Q: How does an antibody grip a site where exposed leucines sit among arginines, a lysine and aspartates? It has to cover greasy side chains while accommodating charges of both signs. The target is a Cro/CI family transcriptional regulator from Nevskiales, and the binder is an antibody Fv.

The target sequence is: MIKSQLAIRMAERRIKIIDVVRATDIDRSTVTKLYHDKLKHLDLGALHKLCLLFGCNVEGIIRFETDEKGKGDDNA

The starting design is: VH: QVQLVQSGAEVKKPGASVKVSCKASGYTITNSMNSWVRQAPGQGLEWMGVINKSGLTDYAQKLQGRVTMTTDTSTSTAYMELRSLRSDDTAVYYCARRYVFYLDVWGQGTTVTVSS VL: DIQMTQSPSSLSASVGDRVTITCRASEDLTRYVSWYQQKPGKAPKLLIYASSNLQTGVPSRFSGSGSGTDFTLTISSLQPEDFATYYCQQGWGTITFGQGTKLEIK

The two are predicted to dock like this:
Amino acid sequence: MIKSQLAIRMAERRIKIIDVVRATDIDRSTVTKLYHDKLKHLDLGALHKLCLLFGCNVEGIIRFETDEKGKGDDNA
Amino acid sequence: QVQLVQSGAEVKKPGASVKVSCKASGYTITNSMNSWVRQAPGQGLEWMGVINKSGLTDYAQKLQGRVTMTTDTSTSTAYMELRSLRSDDTAVYYCARRYVFYLDVWGQGTTVTVSS
Amino acid sequence: DIQMTQSPSSLSASVGDRVTITCRASEDLTRYVSWYQQKPGKAPKLLIYASSNLQTGVPSRFSGSGSGTDFTLTISSLQPEDFATYYCQQGWGTITFGQGTKLEIK
């Protein structure tokens, strides 16, 4: 499944949701949902801004996590 | 193409106010912020502040209380008003599109002269 | 506020020279430095963002490097159109510019 890493990146810098909103101009509700790992849709523009802000690749913001038992039927 | 076109040159007396406009054209810039930068004659660049699409502002401490930045999203126009003008406010005033931490599109500049 | 100190304040160089301009931040939290070129009577133009990323349309002779507090802009083979003033800038939160480096023809 896809897991948010935003809270980790923010904790490393000791910054708050409002600081991310001010730096990226991403809607506060989107940042808040991503922070709590509850966002269903993240546009590529927002993802790009977050990668720039935190100096990381995509996996620094959202990460694919697999079950240790191997791959299930996840053809989509 | 994305462009920022600013209002024309202004001459003001000390104590007056100036309001500079900055019209964006060419595209939807909803993921961008508007920043203002000034440059006194023969001097470097001085950041003044930024406004985002929701109207949140952050101003340079030196200008806090004297500057107001606004936007009109229906006309894609940003405004910067500087009050209580002094002779050391004489400068070229630039608007710029801010993308996270850098300014990728700049207006042509607006010369504001403050003289007695 | 974070202070950005450019070095040198001015320099003279010839077409074809390799030129390096440096920028030092007052705090080690600065890792996002952008570089701008400004010609007389014109608005600044973005060259480099995030230390090393070349803006679209900027010639590949321009490059940027650095992290932490020390950053450089390099022009590998100076061209006639490169004589200008160059500014470094940090922008995490508030924006701070270096004082500028004037690059003149020798």

A: Every structure and binding effect here is a computed judgment of a modelled interface, and none is measured. Binder residues carry H: or L: for the heavy or light chain, numbered sequentially along each. Residues without a prefix, such as H48 and L52, are the target's.

Q: The first variant combines H:T57I and H:Y99A. H:T57 in CDR-H2 has no stable contact, while H:Y99 in CDR-H3 hydrogen-bonds to H48 and lies against H48, K49 and L52. What is the predicted consequence for engagement?

A: Probably much weaker engagement. The variant cannot be placed reliably on the target. Losing the tyrosine ring and hydroxyl is a plausible cause, though the paired changes cannot be separated.

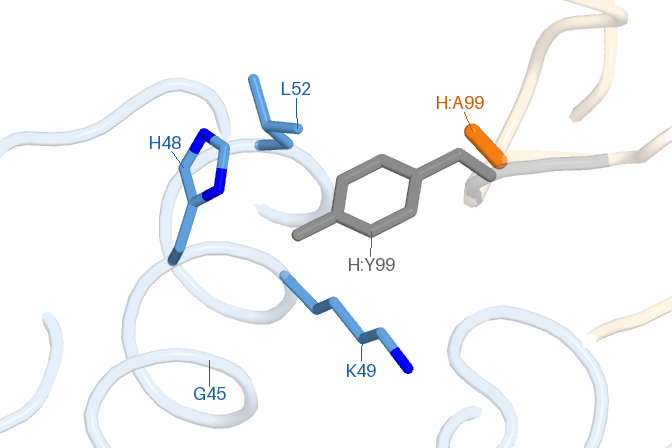
H:Y99A is shown with G45, H48, K49 and L52, with the old side chain gray, the new one orange and target residues blue. These views use one predicted model apiece and draw its polar contacts as dashes; the text counts only contacts that most of the models share.

Q: H:D58 in CDR-H2 makes no lasting contact. Would you expect H:D58E to help the starting design?

A: No, predicted engagement seems unaffected. Glutamate carries the same charge a little farther out but finds no steady partner here, and it is not kept.

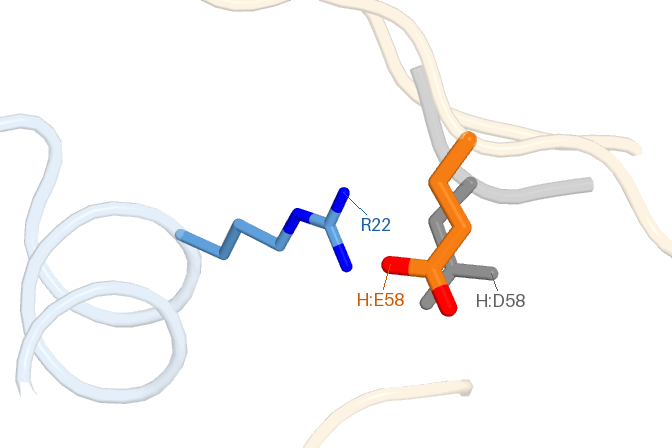
H:D58E is shown with the target's R22.

Q: Take H:S54Y with L:R31K. H:S54 in CDR-H2 has no steady contact, and L:R31 in CDR-L1 sits near the similarly charged R13. Does this variant bind more tightly than the running best?

A: No; binding is predicted to be weaker, with no dependable binding geometry. Tyrosine adds bulk and lysine reshapes a positive side chain, so either could be responsible.

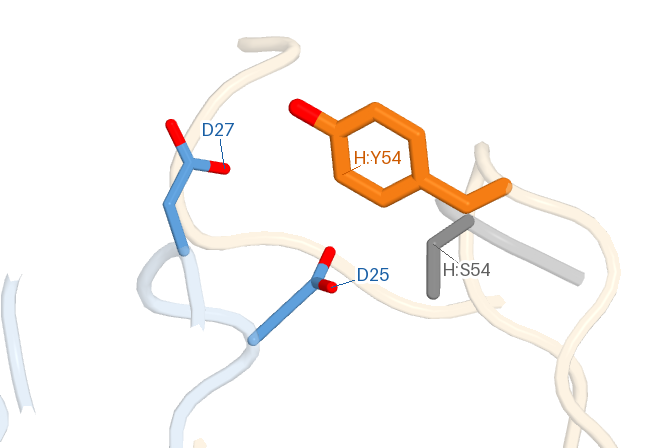
H:S54Y is shown near D25 and D27, with the variant laid onto the earlier design's pose.

Q: L:V33 in CDR-L1 has no regular contact with the target. What do you predict for L:V33A?

A: Probably no change in engagement. Alanine makes no contact either, and although H:Y102 comes to rest against L52, there is no net benefit. The starting design stays.

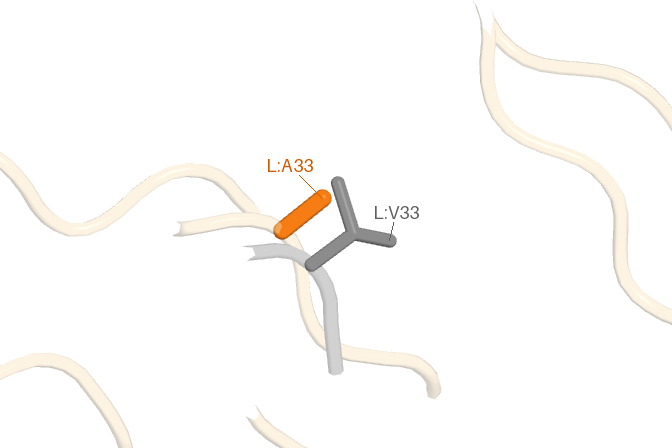
L:V33A is shown with no target residue close enough to draw.

Q: Would you expect L:R31Q alone to help, given that it removes the positive charge beside R13?

A: No, it should greatly hinder engagement. No convincing pose emerges, and the contacts do not explain why. Nearby like charges are evidently not enough to show that a neutral replacement will do better.

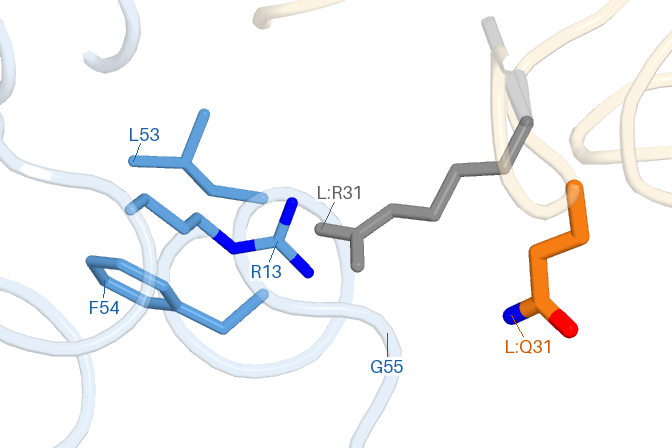
L:R31Q is overlaid on the earlier design's pose, beside R13, L53, F54 and G55.

Q: Its neighbour L:T30 has no consistent contact. Does the L:T30I variant bind more tightly than the running best?

A: Yes, it is predicted to bind more tightly. Isoleucine settles against R13, while L:W92 in CDR-L3 loses its contact with L53. Arginine has a hydrocarbon stem beneath its charged tip, which probably suits a nonpolar neighbour. L:T30I is carried forward.

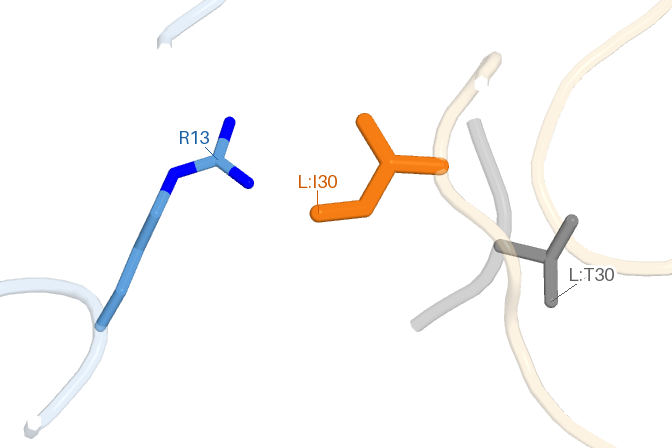
L:T30I is shown with the target's R13.

Q: In that design, H:D58 still lacks a partner, and L:R31 only grazes C51, L52, G55 and C56. Predict the consequence of H:D58E together with L:R31H.

A: Probably stronger engagement. H:E58 forms a salt bridge with R22, and L:H31 hydrogen-bonds to the L52 backbone and leans on F54. L:W92 regains L53, while H:F101 loses its packing against L52.

The compact histidine ring plausibly suits this helix end by offering both a polar nitrogen and a flat face. H:D58E alone was neutral earlier, but it made no salt bridge then, so neither change gets sole credit. Both join the running best.

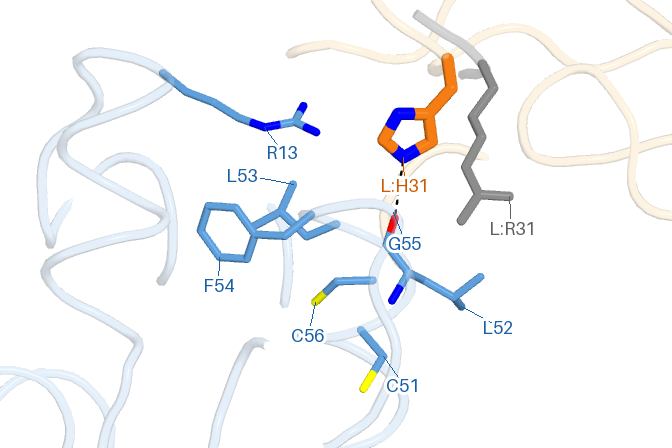
L:R31H is shown with R13 and the target stretch from C51 to C56.

Q: L:T94 in CDR-L3 just brushes R22. Would you expect L:T94N to help?

A: No, modelled engagement seems unaffected. Asparagine hydrogen-bonds to R22, but L:H31 loses its contact with F54. The gain and loss may cancel, and threonine stays.

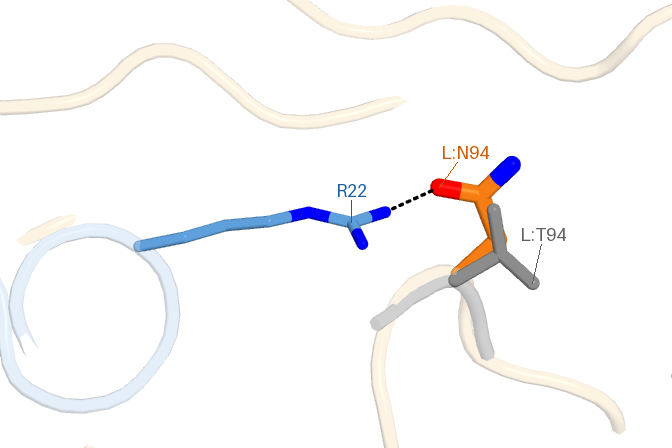
L:T94N is shown with the target's R22.

Q: H:Y102 in CDR-H3 rests against L52. Does the H:Y102D variant bind more tightly than the running best?

A: No; predicted binding is far weaker, and the variant has no well-defined placement. A likely reason is the cost of putting a carboxylate beside a leucine, where it would shed water without gaining a charged partner.

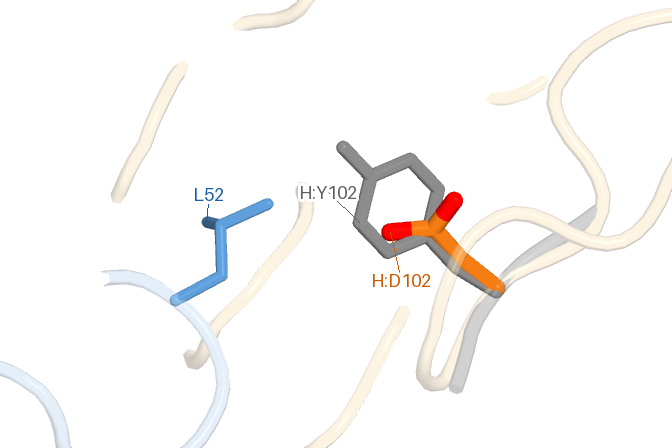
H:Y102D is shown near L52, with the variant superimposed on the earlier design's pose.

Q: H:M33 in CDR-H1 lies against D25, and H:E58 has its salt bridge to R22. What do you predict for H:M33R with H:E58W?

A: Probably no change in engagement. H:R33 keeps the D25 contact and hydrogen-bonds to the backbone of R22 and A23. H:W58 finds no steady partner, so the salt bridge goes, and L:W92 loses L53. The new hydrogen bonds may offset those losses, and neither change is kept.

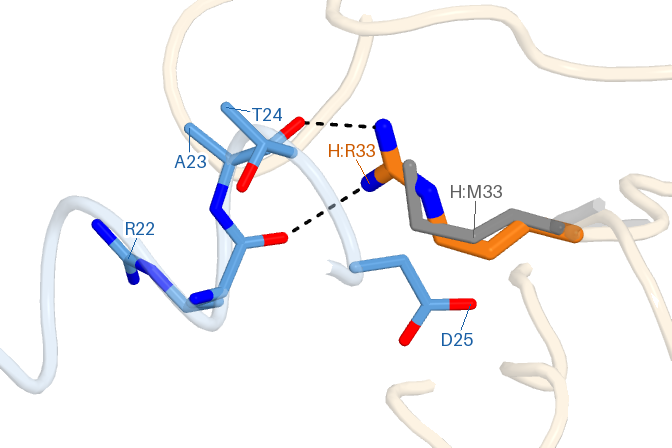
H:M33R is shown with R22, A23, T24 and D25.

Q: Back at H:Y102, with its ring against L52, would you expect H:Y102S to help?

A: No, engagement seems unaffected in the prediction. Serine makes no stable contact, and L:W92 slips off L53. The ring therefore looks dispensable, which suggests that aspartate's trouble came from its charge. The running best keeps tyrosine.

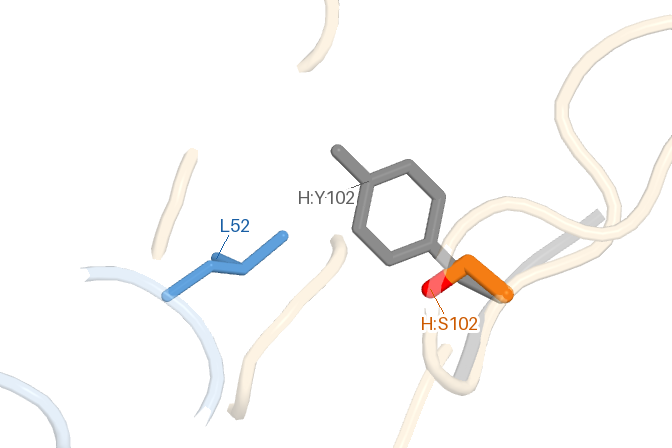
H:Y102S is shown with the target's L52.

Q: Consider H:M33L with L:Y32M. H:M33 touches D25, while L:Y32 in CDR-L1 lies against L53 and hydrogen-bonds to R13 and the L53 backbone. Is binding tighter than in the running best?

A: No; it is expected to be weaker. H:L33 still touches D25, but L:M32 only skims R13 and L53. H:V100 gains contact with L52, and the salt bridge from H:E58 to R22 disappears. Methionine cannot replace the tyrosine's hydrogen bonds, a plausible cause, although H:M33L may contribute.

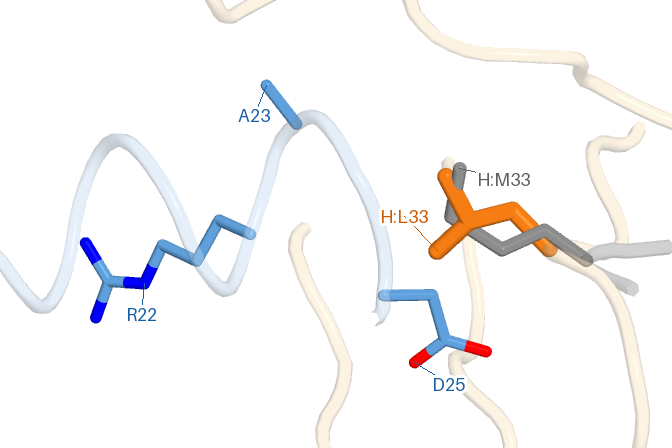
H:M33L is shown with R22, A23 and D25.

Q: H:N31 in CDR-H1 has no steady contact in the running best, and H:N52 in CDR-H2 sits against D25. Predict the consequence of H:N31L with H:N52V.

A: Probably weaker engagement. H:L31 has no partner and H:V52 still meets D25, so the contacts do not explain the drop. A polar amide may be a better neighbour for aspartate than valine is, but this pair does not isolate that effect.

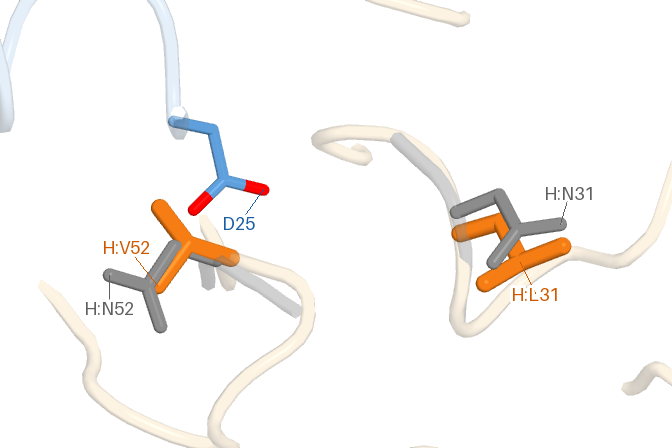
H:N52V and H:N31L are shown with the target's D25.

Q: H:V100 in CDR-H3 nestles among A23, K49 and L53. Would you expect H:V100F to help?

A: No, it should hinder engagement severely. The complex has no trustworthy predicted arrangement. Valine sits where side chains from neighbouring target helices meet, and that space is probably too small for a phenyl ring.

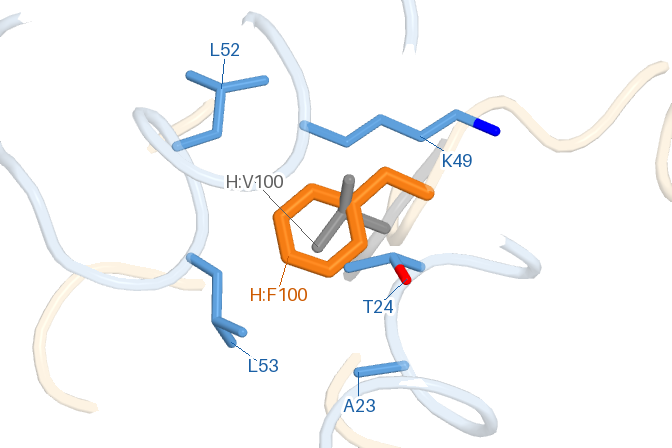
H:V100F is shown with A23, T24, K49, L52 and L53.

Q: Now pair H:Y99A with L:I30Y. H:Y99 still hydrogen-bonds to H48 and lies along H48, K49 and L52, and L:I30 touches R13. Does this variant bind more tightly than the running best?

A: No; computed binding is weaker. L:Y30 keeps the R13 contact and H:V100 picks up L52, but H:A99 has no stable hold on the target. Uncovering that helix face is the likelier cause, though a cost from L:I30Y cannot be excluded.

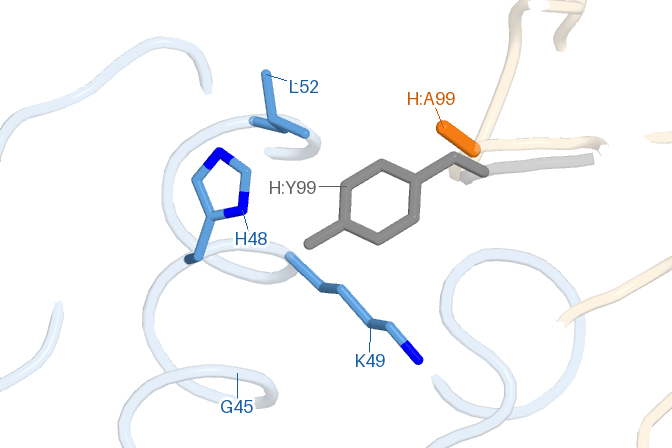
H:Y99A is shown with G45, H48, K49 and L52.

Q: H:F101 in CDR-H3 makes only glancing contact with L52 and L53. What do you predict for H:F101Y?

A: Probably weaker engagement. Tyrosine merely grazes L52. H:V100 gains L52, but L:H31 loses F54 and L:W92 loses D19. The added hydroxyl finds no hydrogen bond to the target and may shift how the light chain sits.

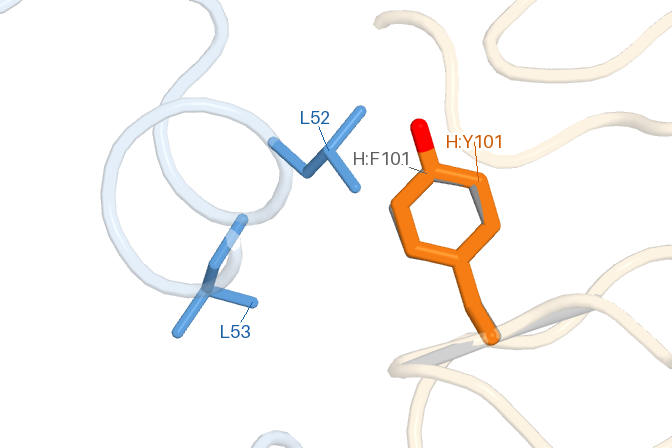
H:F101Y is shown with L52 and L53.

Q: Would you expect H:Y99S alone to help? It swaps the tyrosine that bonds to H48 and covers K49 and L52 for a smaller residue that also has a hydroxyl.

A: No, it should hinder engagement greatly. Serine only brushes L52, and the H48 hydrogen bond is gone, although H:V100 again gains L52. This isolates the position and agrees with both alanine variants. The ring probably supplies both the packing surface and the reach to H48.

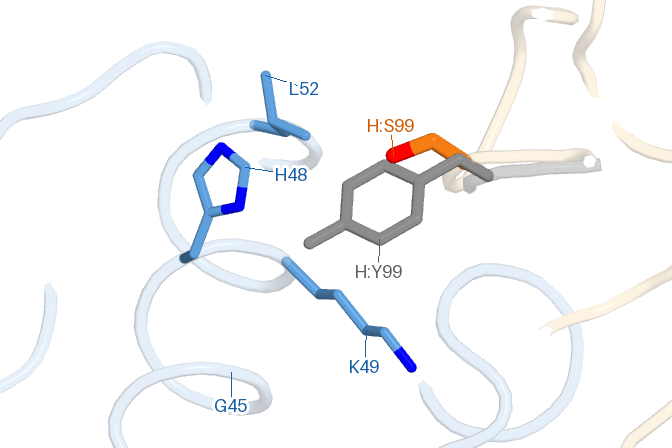
H:Y99S is shown with G45, H48, K49 and L52.

Q: L:I95 in CDR-L3 has no persistent target contact. Does the L:I95F variant bind more tightly than the running best?

A: Yes, it is predicted to bind more tightly, and the change is kept. Phenylalanine makes no steady contact either, and L:W92 loses L53, so the contacts do not account for the gain. The larger ring might support the loops from within the antibody, but that is conjecture.

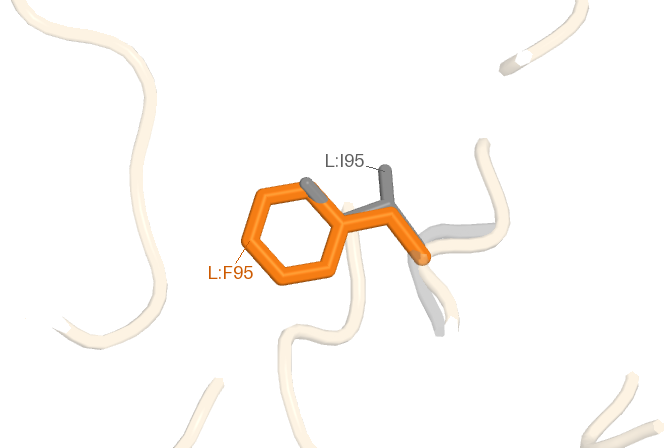
L:I95F is shown with no target residue near enough to draw.

Q: Which design comes out best overall?

A: The one carrying H:D58E, L:T30I, L:R31H and L:I95F. Its predicted engagement is far better than the starting design's, and its interface is modelled with confidence.

Its sequence is: VH: QVQLVQSGAEVKKPGASVKVSCKASGYTITNSMNSWVRQAPGQGLEWMGVINKSGLTEYAQKLQGRVTMTTDTSTSTAYMELRSLRSDDTAVYYCARRYVFYLDVWGQGTTVTVSS VL: DIQMTQSPSSLSASVGDRVTITCRASEDLIHYVSWYQQKPGKAPKLLIYASSNLQTGVPSRFSGSGSGTDFTLTISSLQPEDFATYYCQQGWGTFTFGQGTKLEIK

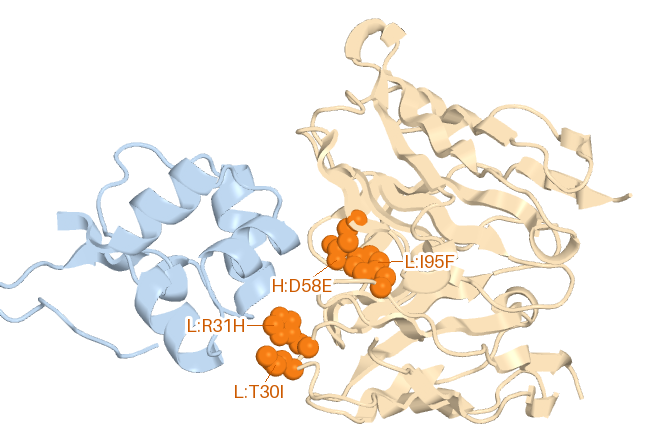
The whole final complex is shown with the target pale blue, the binder pale orange and the side chains that differ from the start as orange spheres.

Q: What does this target want from a binder?

A: The predictions favor close, largely nonpolar coverage of the helix bearing H48, K49, L52 and L53. That means tyrosine at H:99 to lie along the helix and bond to H48, and a compact valine at H:100 to fit among A23, K49 and L53. H:F101, H:Y102 and the framework residue L:Y49 surround L52. Phenylalanine is preferred to tyrosine at H:101, while H:102 tolerates serine.

In the light chain, they favor isoleucine at L:30 against R13, and rings that can hydrogen-bond at the helix end. L:H31 bonds to the L52 and L53 backbone and touches F54, while L:Y32 bonds to R13 and the L53 backbone. L:W92 covers I15 and D19, and phenylalanine is favored at L:95 despite having no steady target contact.

Along the charged edge, the best design pairs H:E58 with R22 and H:K53 with D27, while H:M33, H:N52 and H:K53 gather around D25. The individual worth of these contacts is less certain.

The predictions argue against shrinking H:Y99, putting a bulky ring at H:100, placing a negative charge at H:102 or using glutamine at L:31. More tentatively, since those changes came in pairs, they also disfavor nonpolar replacements for L:Y32 and H:N52.